Design review: an antibody Fv against bacterial polyhydroxyalkanoic acid synthase

This site on bacterial polyhydroxyalkanoic acid synthase poses a mixed chemical problem. Acidic and basic side chains lie among leucines, isoleucines and a tryptophan, so a binder must cover greasy surface without stranding nearby charges. All structures and outcomes here are computed rather than measured, with each effect drawn from a comparison of models.

Target sequence: MPAPTPLETIEREVWTTPEEFRHGLELAFPGRVAEHDGVLRVDGGEVAMEIELRSMTPRTIALLNLPRLKVSIRMTAGTLEQRAAMLTRMDLAMHRGGG

Starting design: VH: EVQLLESGGGVVQPGGSLRLSCAASGFTFSDYFMNWVRQAPGRGLEWVSAIRPNEGVTYYADSVKGRFTISRDNSKNTLYLQMNSLRAEDTAVYYCAKDSEPIAGLYGLGGFDYWGQGTLVTVSS VL: DIVMTQSPLSLPVTPGEPASISCRSSQSLQRHDGVNLLDWYLQKPGQSPQLLIYLASIRASGVPDRFSGSGSGTDFTLKISRVEAEDVGVYYCMQTFQLLPTFGQGTRLEIK

Modelled complex:
């Protein structure tokens, strides 16, 4: 029986706001992000993903109050190589620690 | 307590290959981004590559992309760097470094809190 | 790529005196929420680098309070209120704003 396709469901914690995350996602995939019922759908052509965002309790470091965001990603199309590339493209458009 | 120990450095001709290892202990290796950073003799620090804890997604500086491959074996608490098509410019001490925060996703914000002692790679004819 | 520029590159100091090191980035390192993604590292002679400051101003665990970081956007400063002999080494800033971090050239602090 063939092995399951890796990178099907990904859970991440990022230290940013939902607005900043959405902005980064649109920068990475201009015009290819749609949101319906709280689910962000990203169409990368032969590769695709759905993303849910949930705010978590902020993290405090000294005087800084850092937002925390749980990011649930479901890869809905694409090969392993295409999925890894899609995630890398998203990551490169975002800042460390969140986005 | 946290310990990172690089090995596998040596002298190699241009165009050659080497595989570096970094043995990790004192923390839950599989929870952290791991990085390679290098320092040419008498020069500053240059970030080389990083790998996520679990997803197998990797990142590279432009100067090494296509020639170097970062990997990890979480069951052995070991980080690797396969270096192919080596050039004189790759001569450096190579450090492995740990991100300061465990991450289920994107990077933490605390920088590189523990570094190994480094292993020297010399590329010369 | 974000270019990080440090000054001075060499900093001779008298023990007990303050020291100040500048780091300038080619792009803002400030997030929308005001957080600045800039680290400072010290590499003492013959040692691996060690983290001093992250998020521009937060001291890493075990770092003495004579070290402080400040700045925002493109201009950052590391200050040592009173230099001690153990502070000798090369100081690096590193931007973490982009996924692919970049270091400054380093500032060598020496006792004169």
């Amino acid at each position: 029986m063939p092995a399951p396709t890796p990178l099907e469901t990904i859970e991440r914690e990022v230290w940013t706001t939902p607005e900043e995350f959405r902005h980064g996602l649109e920068l990475a995939f201009p015009g290819r992000v749609a949101e319906h019922d709280g689910v962000l759908r990203v169409d990368g052509g032969e590769v695709a993903m759905e993303i849910e965002l949930r705010s978590m309790t902020p993290r405090t470091i000294a005087l800084l109050n850092l937002p925390r965001l749980k990011v649930s990603i479901r890869m809905t199309a694409g090969t392993l190589e295409q999925r890894a590339a899609m995630l890398t493209r998203m990551d490169l458009a975002m800042h460390r620690g969140g986005g | 307590e946290v310990q990172l120990l690089e090995s596998g450095g040596g002298v190699v001709q241009p165009g050659g290959s080497l595989r570096l290892s970094c043995a990790a202990s004192g923390f839950t290796f599989s929870d952290y981004f791991m990085n390679w950073v290098r320092q040419a003799p008498g020069r500053g620090l240059e970030w080389v590559s990083a790998i996520r804890p679990n997803e197998g997604v990797t990142y590279y500086a432009d100067s090494v992309k296509g020639r170097f491959t970062i990997s990890r074996d979480n069951s052995k608490n070991t980080l690797y760097l396969q270096m192919n098509s080596l050039r004189a410019e790759d001569t450096a001490v190579y450090y492995c470094a740990k991100d300061s925060e465990p991450i289920a996703g994107l990077y933490g914000l605390g920088g590189f809190d523990y570094w190994g002692q480094g292993t020297l790679v010399t590329v010369s004819s | 790529d974000i270019v990080m520029t440090q000054s001075p590159l060499s900093l001779p100091v008298t023990p007990g005196e303050p020291a100040s090191i500048s780091c300038r980035s080619s792009q803002s390192l400030q997030r929308h929420d005001g957080v600045n993604l800039l680290d400072w590292y010290l590499q003492k002679p013959g040692q691996s680098p060690q983290l001093l400051i992250y998020l521009a101003s937060i001291r890493a665990s075990g770092v003495p309070d004579r070290f402080s970081g400040s700045g925002s956007g493109t201009d950052f400063t590391l200050k040592i209120s009173r230099v001690e002999a153990e502070d000798v080494g090369v100081y690096y800033c590193m931007q973490t704003f982009q996924l692919l971090p970049t270091f400054g050239q380093g500032t060598r602090l020496e006792i004169k």

HC and LC mark the binder's heavy and light chains, numbered sequentially along each chain. Each trial is compared with the parent sequence, the best design up to that point.

Trial 1. HC Arg52 to Lys replaces a CDR-H2 residue that forms a salt bridge with target Asp91 and lies against target Arg12 despite their like charges. The replacement likely disfavors complex formation by a large margin. No reliable pose emerges. Lysine keeps the charge, so arginine's reach and flat guanidinium group, which can stack on another arginine, may be what matters.

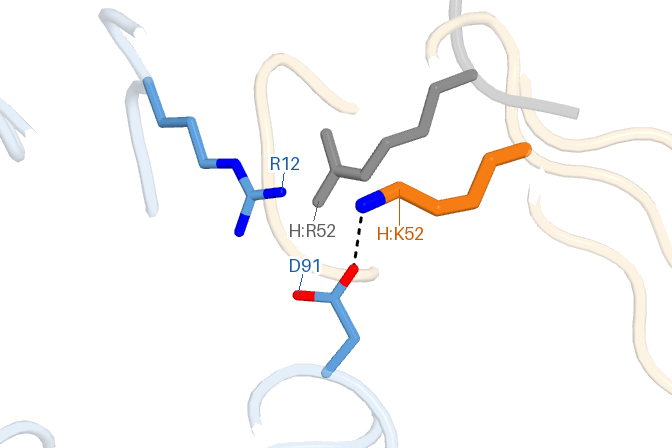
HC Arg52 to Lys beside target Arg12 and Asp91, with the old side chain gray, the new one orange and target residues blue. In every panel, a dashed line is a polar contact in that particular model; the text goes by what most predictions agree on, which may be fewer bonds.

Trial 2. HC Thr58 to Asn and HC Asp99 to Ser alter a CDR-H2 residue that grazes target Thr88 and a CDR-H3 residue with no stable contact. Predicted binding is probably indistinguishable from that of the parent sequence. Neither new residue engages the target, consistent with peripheral roles. HC Ile103 gains target Glu13, while HC Leu106 loses target Asp91.

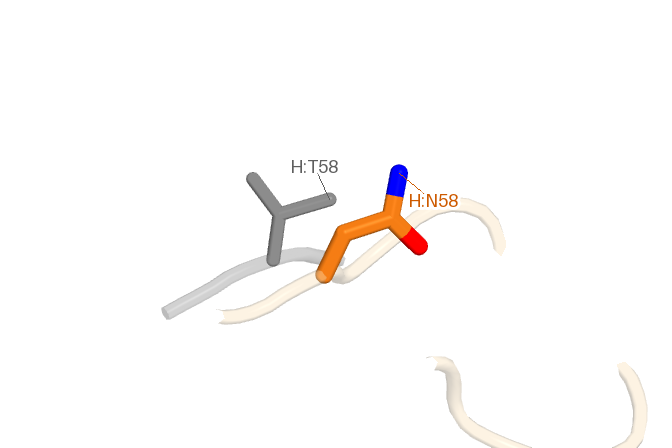
HC Thr58 to Asn, with no target residue close enough to draw.

Trial 3. HC Arg52 to Asp reverses the charge that pairs with target Asp91 beside target Arg12. The bottom line is poorer predicted binding. The pose is uncertain. Aspartate presumably cannot replace the bridge and may repel Asp91, though the contacts do not explain why it costs less than lysine.

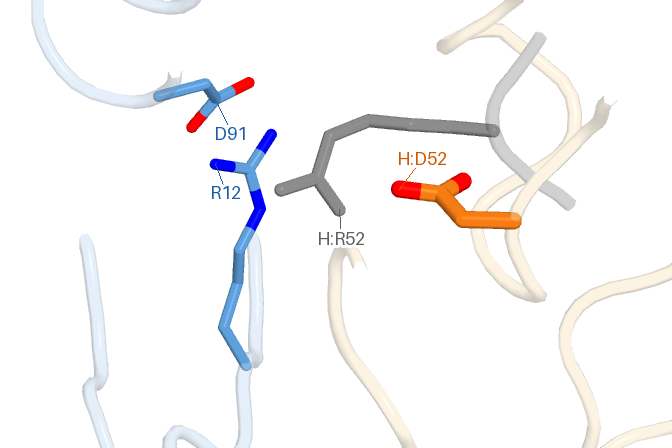
HC Arg52 to Asp with target Arg12 and Asp91.

Trial 4. HC Gly108 to Phe adds a ring at a CDR-H3 position with no consistent target contact. Against the parent sequence, the variant ranks about equally for predicted binding. The ring finds no partner, which may be why it adds nothing. LC His32 and LC Phe97 pick up target Glu20 and Gly97, respectively, while HC Leu106 loses target Asp91.

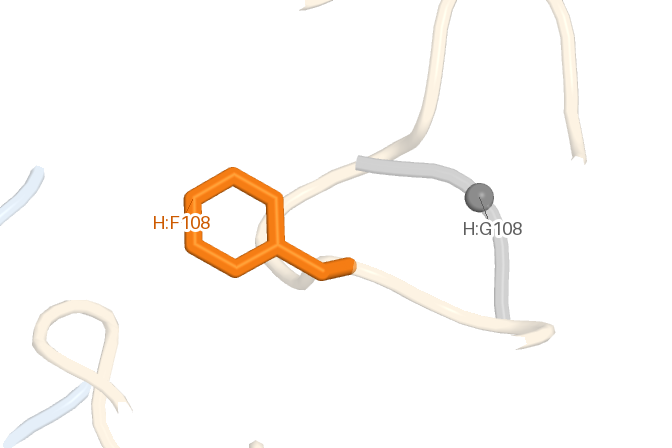
HC Gly108 to Phe, the old binder overlaid on the new pose, with no target residue within drawing range.

Trial 5. HC Tyr59 to Gly comes with HC Asp99 to Phe. The CDR-H2 tyrosine rests on target Thr88 and Asp91 and hydrogen-bonds to the latter, whereas the aspartate has no lasting contact. The pair's predicted affinity trails far behind that of the parent sequence. No dependable pose remains. Losing the ring and hydroxyl is a plausible cause, but the added phenylalanine may contribute.

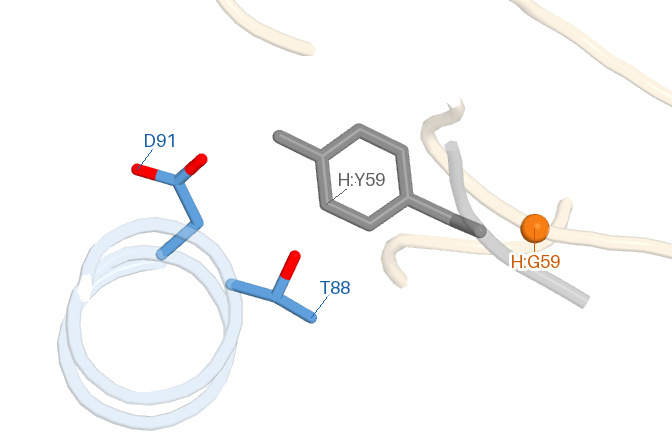
HC Tyr59 to Gly with target Thr88 and Asp91.

Trial 6. LC Thr96 to Val swaps a hydroxyl for a methyl at a CDR-L3 position without steady target contact. The variant shows essentially unchanged binding in the model. Valine now touches target Arg96, apparently too modest a gain to register.

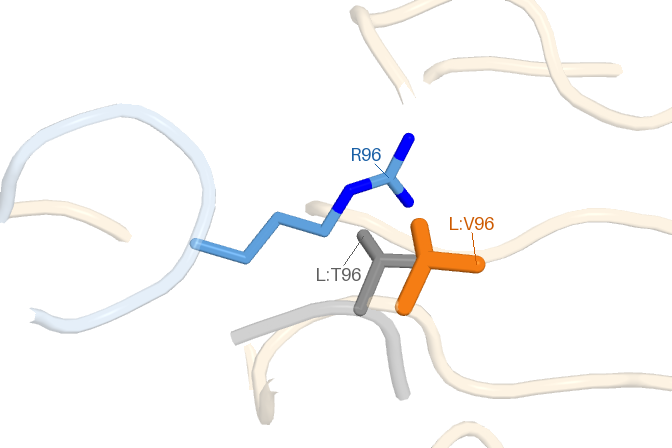
LC Thr96 to Val with target Arg96.

Trial 7. LC Leu37 to His changes a CDR-L1 residue that makes no persistent target contact. This likely leaves complex formation unaffected. Histidine also stays clear of the target. LC Asp33 gains target Pro67 while LC Arg31 loses its hydrogen bond to the target Trp15 backbone, shifts that may offset each other.

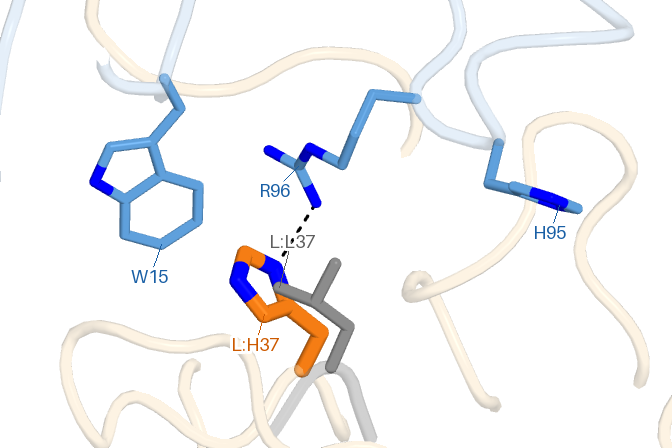
LC Leu37 to His with target Trp15, His95 and Arg96.

Trial 8. HC Arg52 to His and LC Leu99 to Ile replace both the bridge to target Asp91 and a CDR-L3 leucine lying on target Asp91 and Leu92. The modelled complex is probably looser than that of the parent sequence. Its pose is unresolved. A shorter, mostly neutral histidine would bridge poorly, but its effect cannot be separated from the isoleucine's.

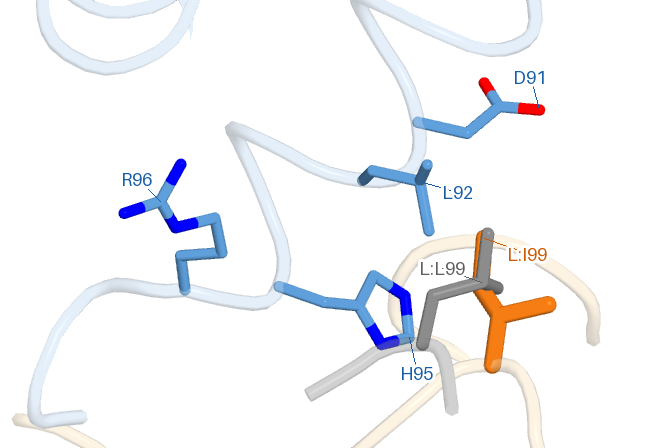
LC Leu99 to Ile with target Asp91, Leu92, His95 and Arg96.

Trial 9. HC Val57 to Ile lengthens a CDR-H2 side chain that sits against target Leu87. The verdict is improved predicted binding, and the variant becomes the parent sequence. Isoleucine keeps Leu87 and reaches target Ala84, one helical turn away, so the extra carbon probably covers more nonpolar surface. LC His32 also gains target Glu20.

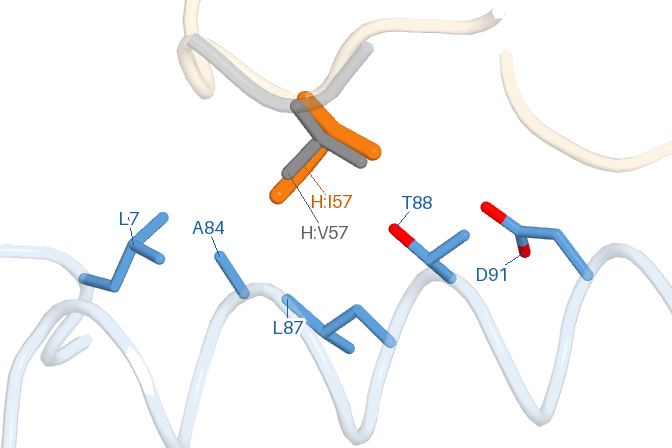
HC Val57 to Ile with target Leu7, Ala84, Leu87, Thr88 and Asp91.

Trial 10. HC Tyr59 to Arg replaces the residue that contacts and hydrogen-bonds to target Asp91. Benchmarked against the parent sequence, it ranks far lower for predicted binding. The model settles on no convincing pose. Although arginine could pair with aspartate, this position seems to need a rigid ring holding a hydroxyl in place.

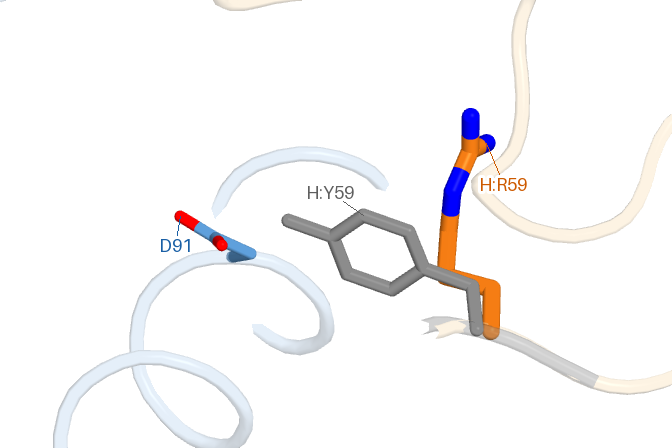
HC Tyr59 to Arg with target Asp91, the variant overlaid on the earlier design's pose.

Trial 11. HC Ile103 to Ala and HC Tyr107 to Gly trim CDR-H3, where both residues touch target Trp15 and the tyrosine also touches target Thr16. The pair's expected affinity exceeds that of the parent sequence, and both are carried forward. Ala103 makes no stable contact and Gly107 only brushes target Arg96. However, HC Ala104 gains target Trp15, HC Leu109 gains target Arg96 and HC Tyr59 regains target Thr88. A slimmer loop may seat better, though neither replacement can be credited alone.

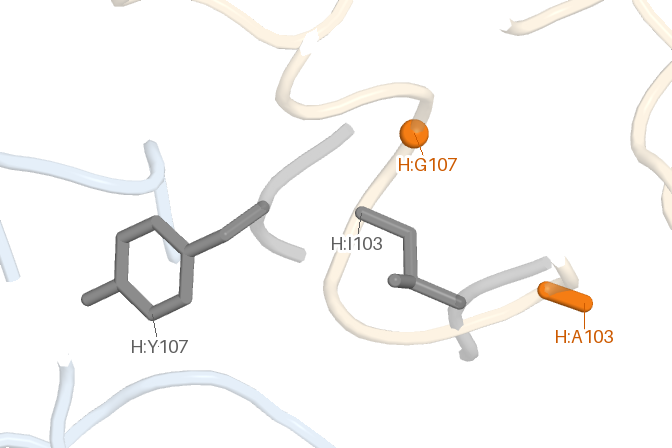
HC Ile103 to Ala and HC Tyr107 to Gly, the old binder overlaid on the new pose, with no target residue near enough to draw.

Trial 12. HC Glu55 to Ile removes a CDR-H2 carboxylate that bridges to target Arg12, on a side chain also touching target Ile10. The variant shows greatly reduced predicted binding. Isoleucine meets target Leu7 instead. HC Ile57 loses target Ala84, HC Ala104 loses target Trp15, and the HC Gly108 backbone loses its hydrogen bond to target Arg96. The acid probably matters because it balances Arg12 beside HC Arg52.

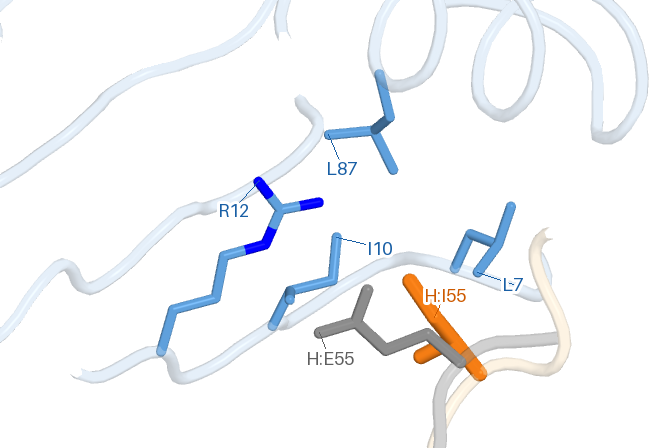
HC Glu55 to Ile with target Leu7, Ile10, Arg12 and Leu87.

Trial 13. HC Tyr59 to Gln and LC Leu37 to Glu replace the tyrosine on target Thr88 and Asp91 and a leucine that now touches target Arg96. Together they likely disfavor complex formation strongly. No trustworthy pose results. Glutamine can hydrogen-bond but lacks a ring, which fits the earlier Tyr59 results, although the glutamate may share responsibility.

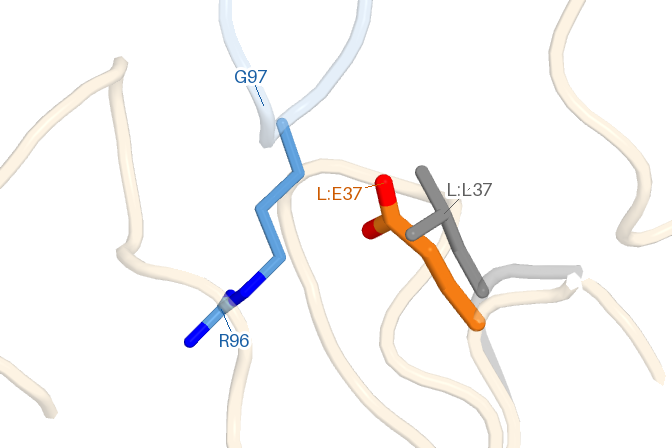
LC Leu37 to Glu with target Arg96 and Gly97.

Trial 14. LC Tyr54 to Val shrinks a framework residue resting against target Ile61. The modelled complex is probably much looser than that of the parent sequence. Its geometry is uncertain. Valine may be too short to cover Ile61, or the ring may support neighboring binder loops.

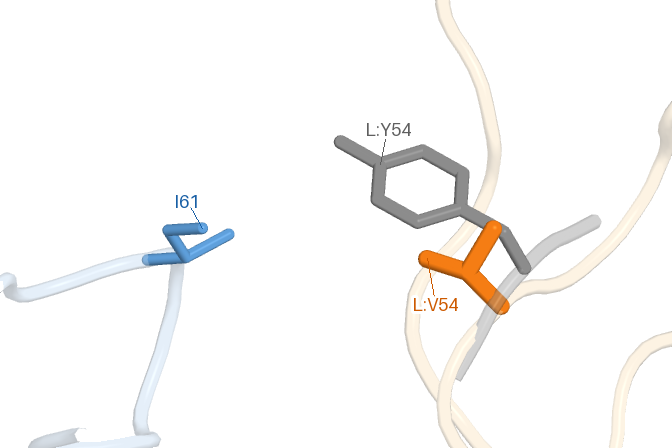
LC Tyr54 to Val with target Ile61.

Trial 15. HC Arg52 to Gln and LC Arg31 to Phe remove the salt bridge to target Asp91 and a CDR-L1 hydrogen bond to the target Trp15 backbone. The net result is poorer predicted binding. Glutamine hydrogen-bonds to Asp91, and phenylalanine meets target His95. LC His32 and LC Leu55 gain target Pro67 and Ile61, respectively, while HC Glu101 loses Trp15 and HC Gly105 loses a backbone hydrogen bond with target Glu13. The new contacts apparently cannot compensate, but either replacement could be responsible.

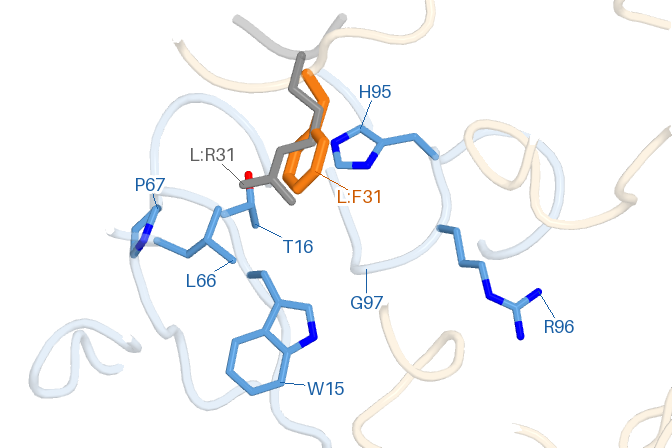
LC Arg31 to Phe with target residues including Trp15, His95 and Arg96.

Trial 16. HC Leu109 to Val shortens a CDR-H3 residue touching target Trp15 and Arg96. Next to the parent sequence, it ranks about level for predicted binding. Valine keeps Trp15, while both its Arg96 contact and the HC Gly108 backbone hydrogen bond to Arg96 disappear, suggesting those two contribute little.

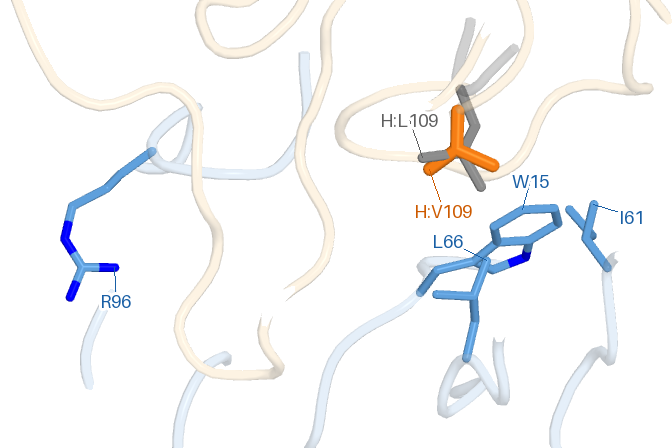
HC Leu109 to Val with target Trp15, Ile61, Leu66 and Arg96.

Trial 17. LC His32 to Trp enlarges a CDR-L1 residue that touches and hydrogen-bonds to target Glu20. Its predicted affinity surpasses that of the parent sequence, and it is adopted. Tryptophan gives up the hydrogen bond but spans target Thr17, Glu20 and Pro67, and LC Val35 gains target Leu64. That broader coverage probably outweighs the lost contacts of HC Ala104, Leu106 and Gly108 with target Trp15, Met94 and Arg96, respectively.

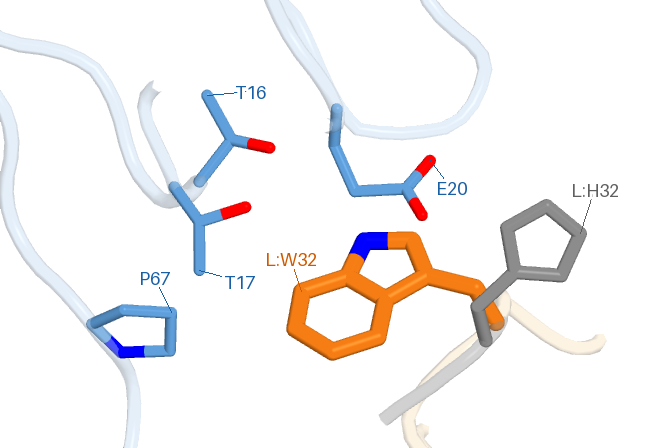
LC His32 to Trp with target Thr16, Thr17, Glu20 and Pro67.

Trial 18. HC Ala104 to Ser adds a hydroxyl to a CDR-H3 residue that only skims target Glu13. The variant shows about the same modelled binding, so the parent sequence stands. Serine touches target Trp15 and HC Ile57 gains target Leu7, both apparently minor additions.

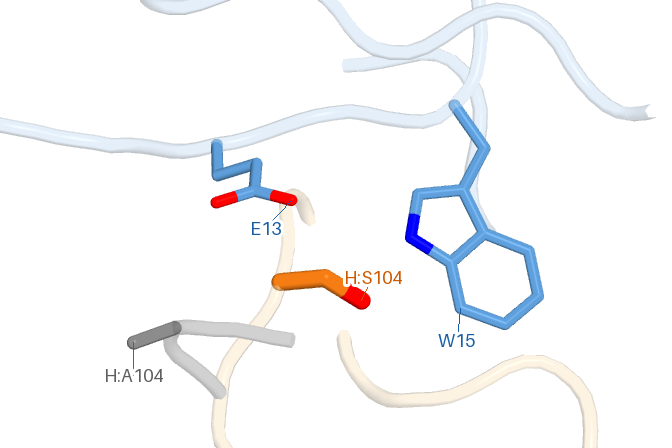
HC Ala104 to Ser with target Glu13 and Trp15, the old binder overlaid on the new pose.

The best design overall carries HC Val57 to Ile, HC Ile103 to Ala, HC Tyr107 to Gly and LC His32 to Trp. Its predicted binding is far better than the starting design's, with moderate confidence in the modelled interface.

Final design: VH: EVQLLESGGGVVQPGGSLRLSCAASGFTFSDYFMNWVRQAPGRGLEWVSAIRPNEGITYYADSVKGRFTISRDNSKNTLYLQMNSLRAEDTAVYYCAKDSEPAAGLGGLGGFDYWGQGTLVTVSS VL: DIVMTQSPLSLPVTPGEPASISCRSSQSLQRWDGVNLLDWYLQKPGQSPQLLIYLASIRASGVPDRFSGSGSGTDFTLKISRVEAEDVGVYYCMQTFQLLPTFGQGTRLEIK

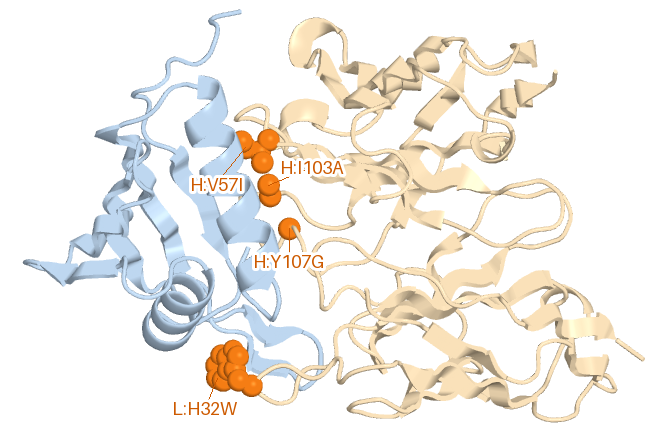
The final complex, with the target pale blue, the binder pale orange and side chains that differ from the start as orange spheres.

The predictions favor a precise polar arrangement around target Arg12 and Asp91: arginine at HC 52, an acid at HC 55 and tyrosine at HC 59. Every variant altering one of these ranks lower, even with lysine in place of arginine.

Around that center, they favor nonpolar coverage: isoleucine at HC 57 for target Ala84 and Leu87, and a broad aromatic at LC 32 for target Thr17, Glu20 and Pro67. LC Tyr54 is worth keeping, although its contact with target Ile61 is not evident in the final model. LC Arg31 at the target Trp15 backbone and LC Leu99 on the target's Asp91 helix also remain, but neither is tested alone.

Near target Trp15, the predictions favor small residues at HC 103 and 107 taken together, and accept leucine or valine at HC 109. They argue against shrinking LC Tyr54 or trading the CDR-H2 polar contacts for others, and show no benefit from added bulk that fails to reach the target.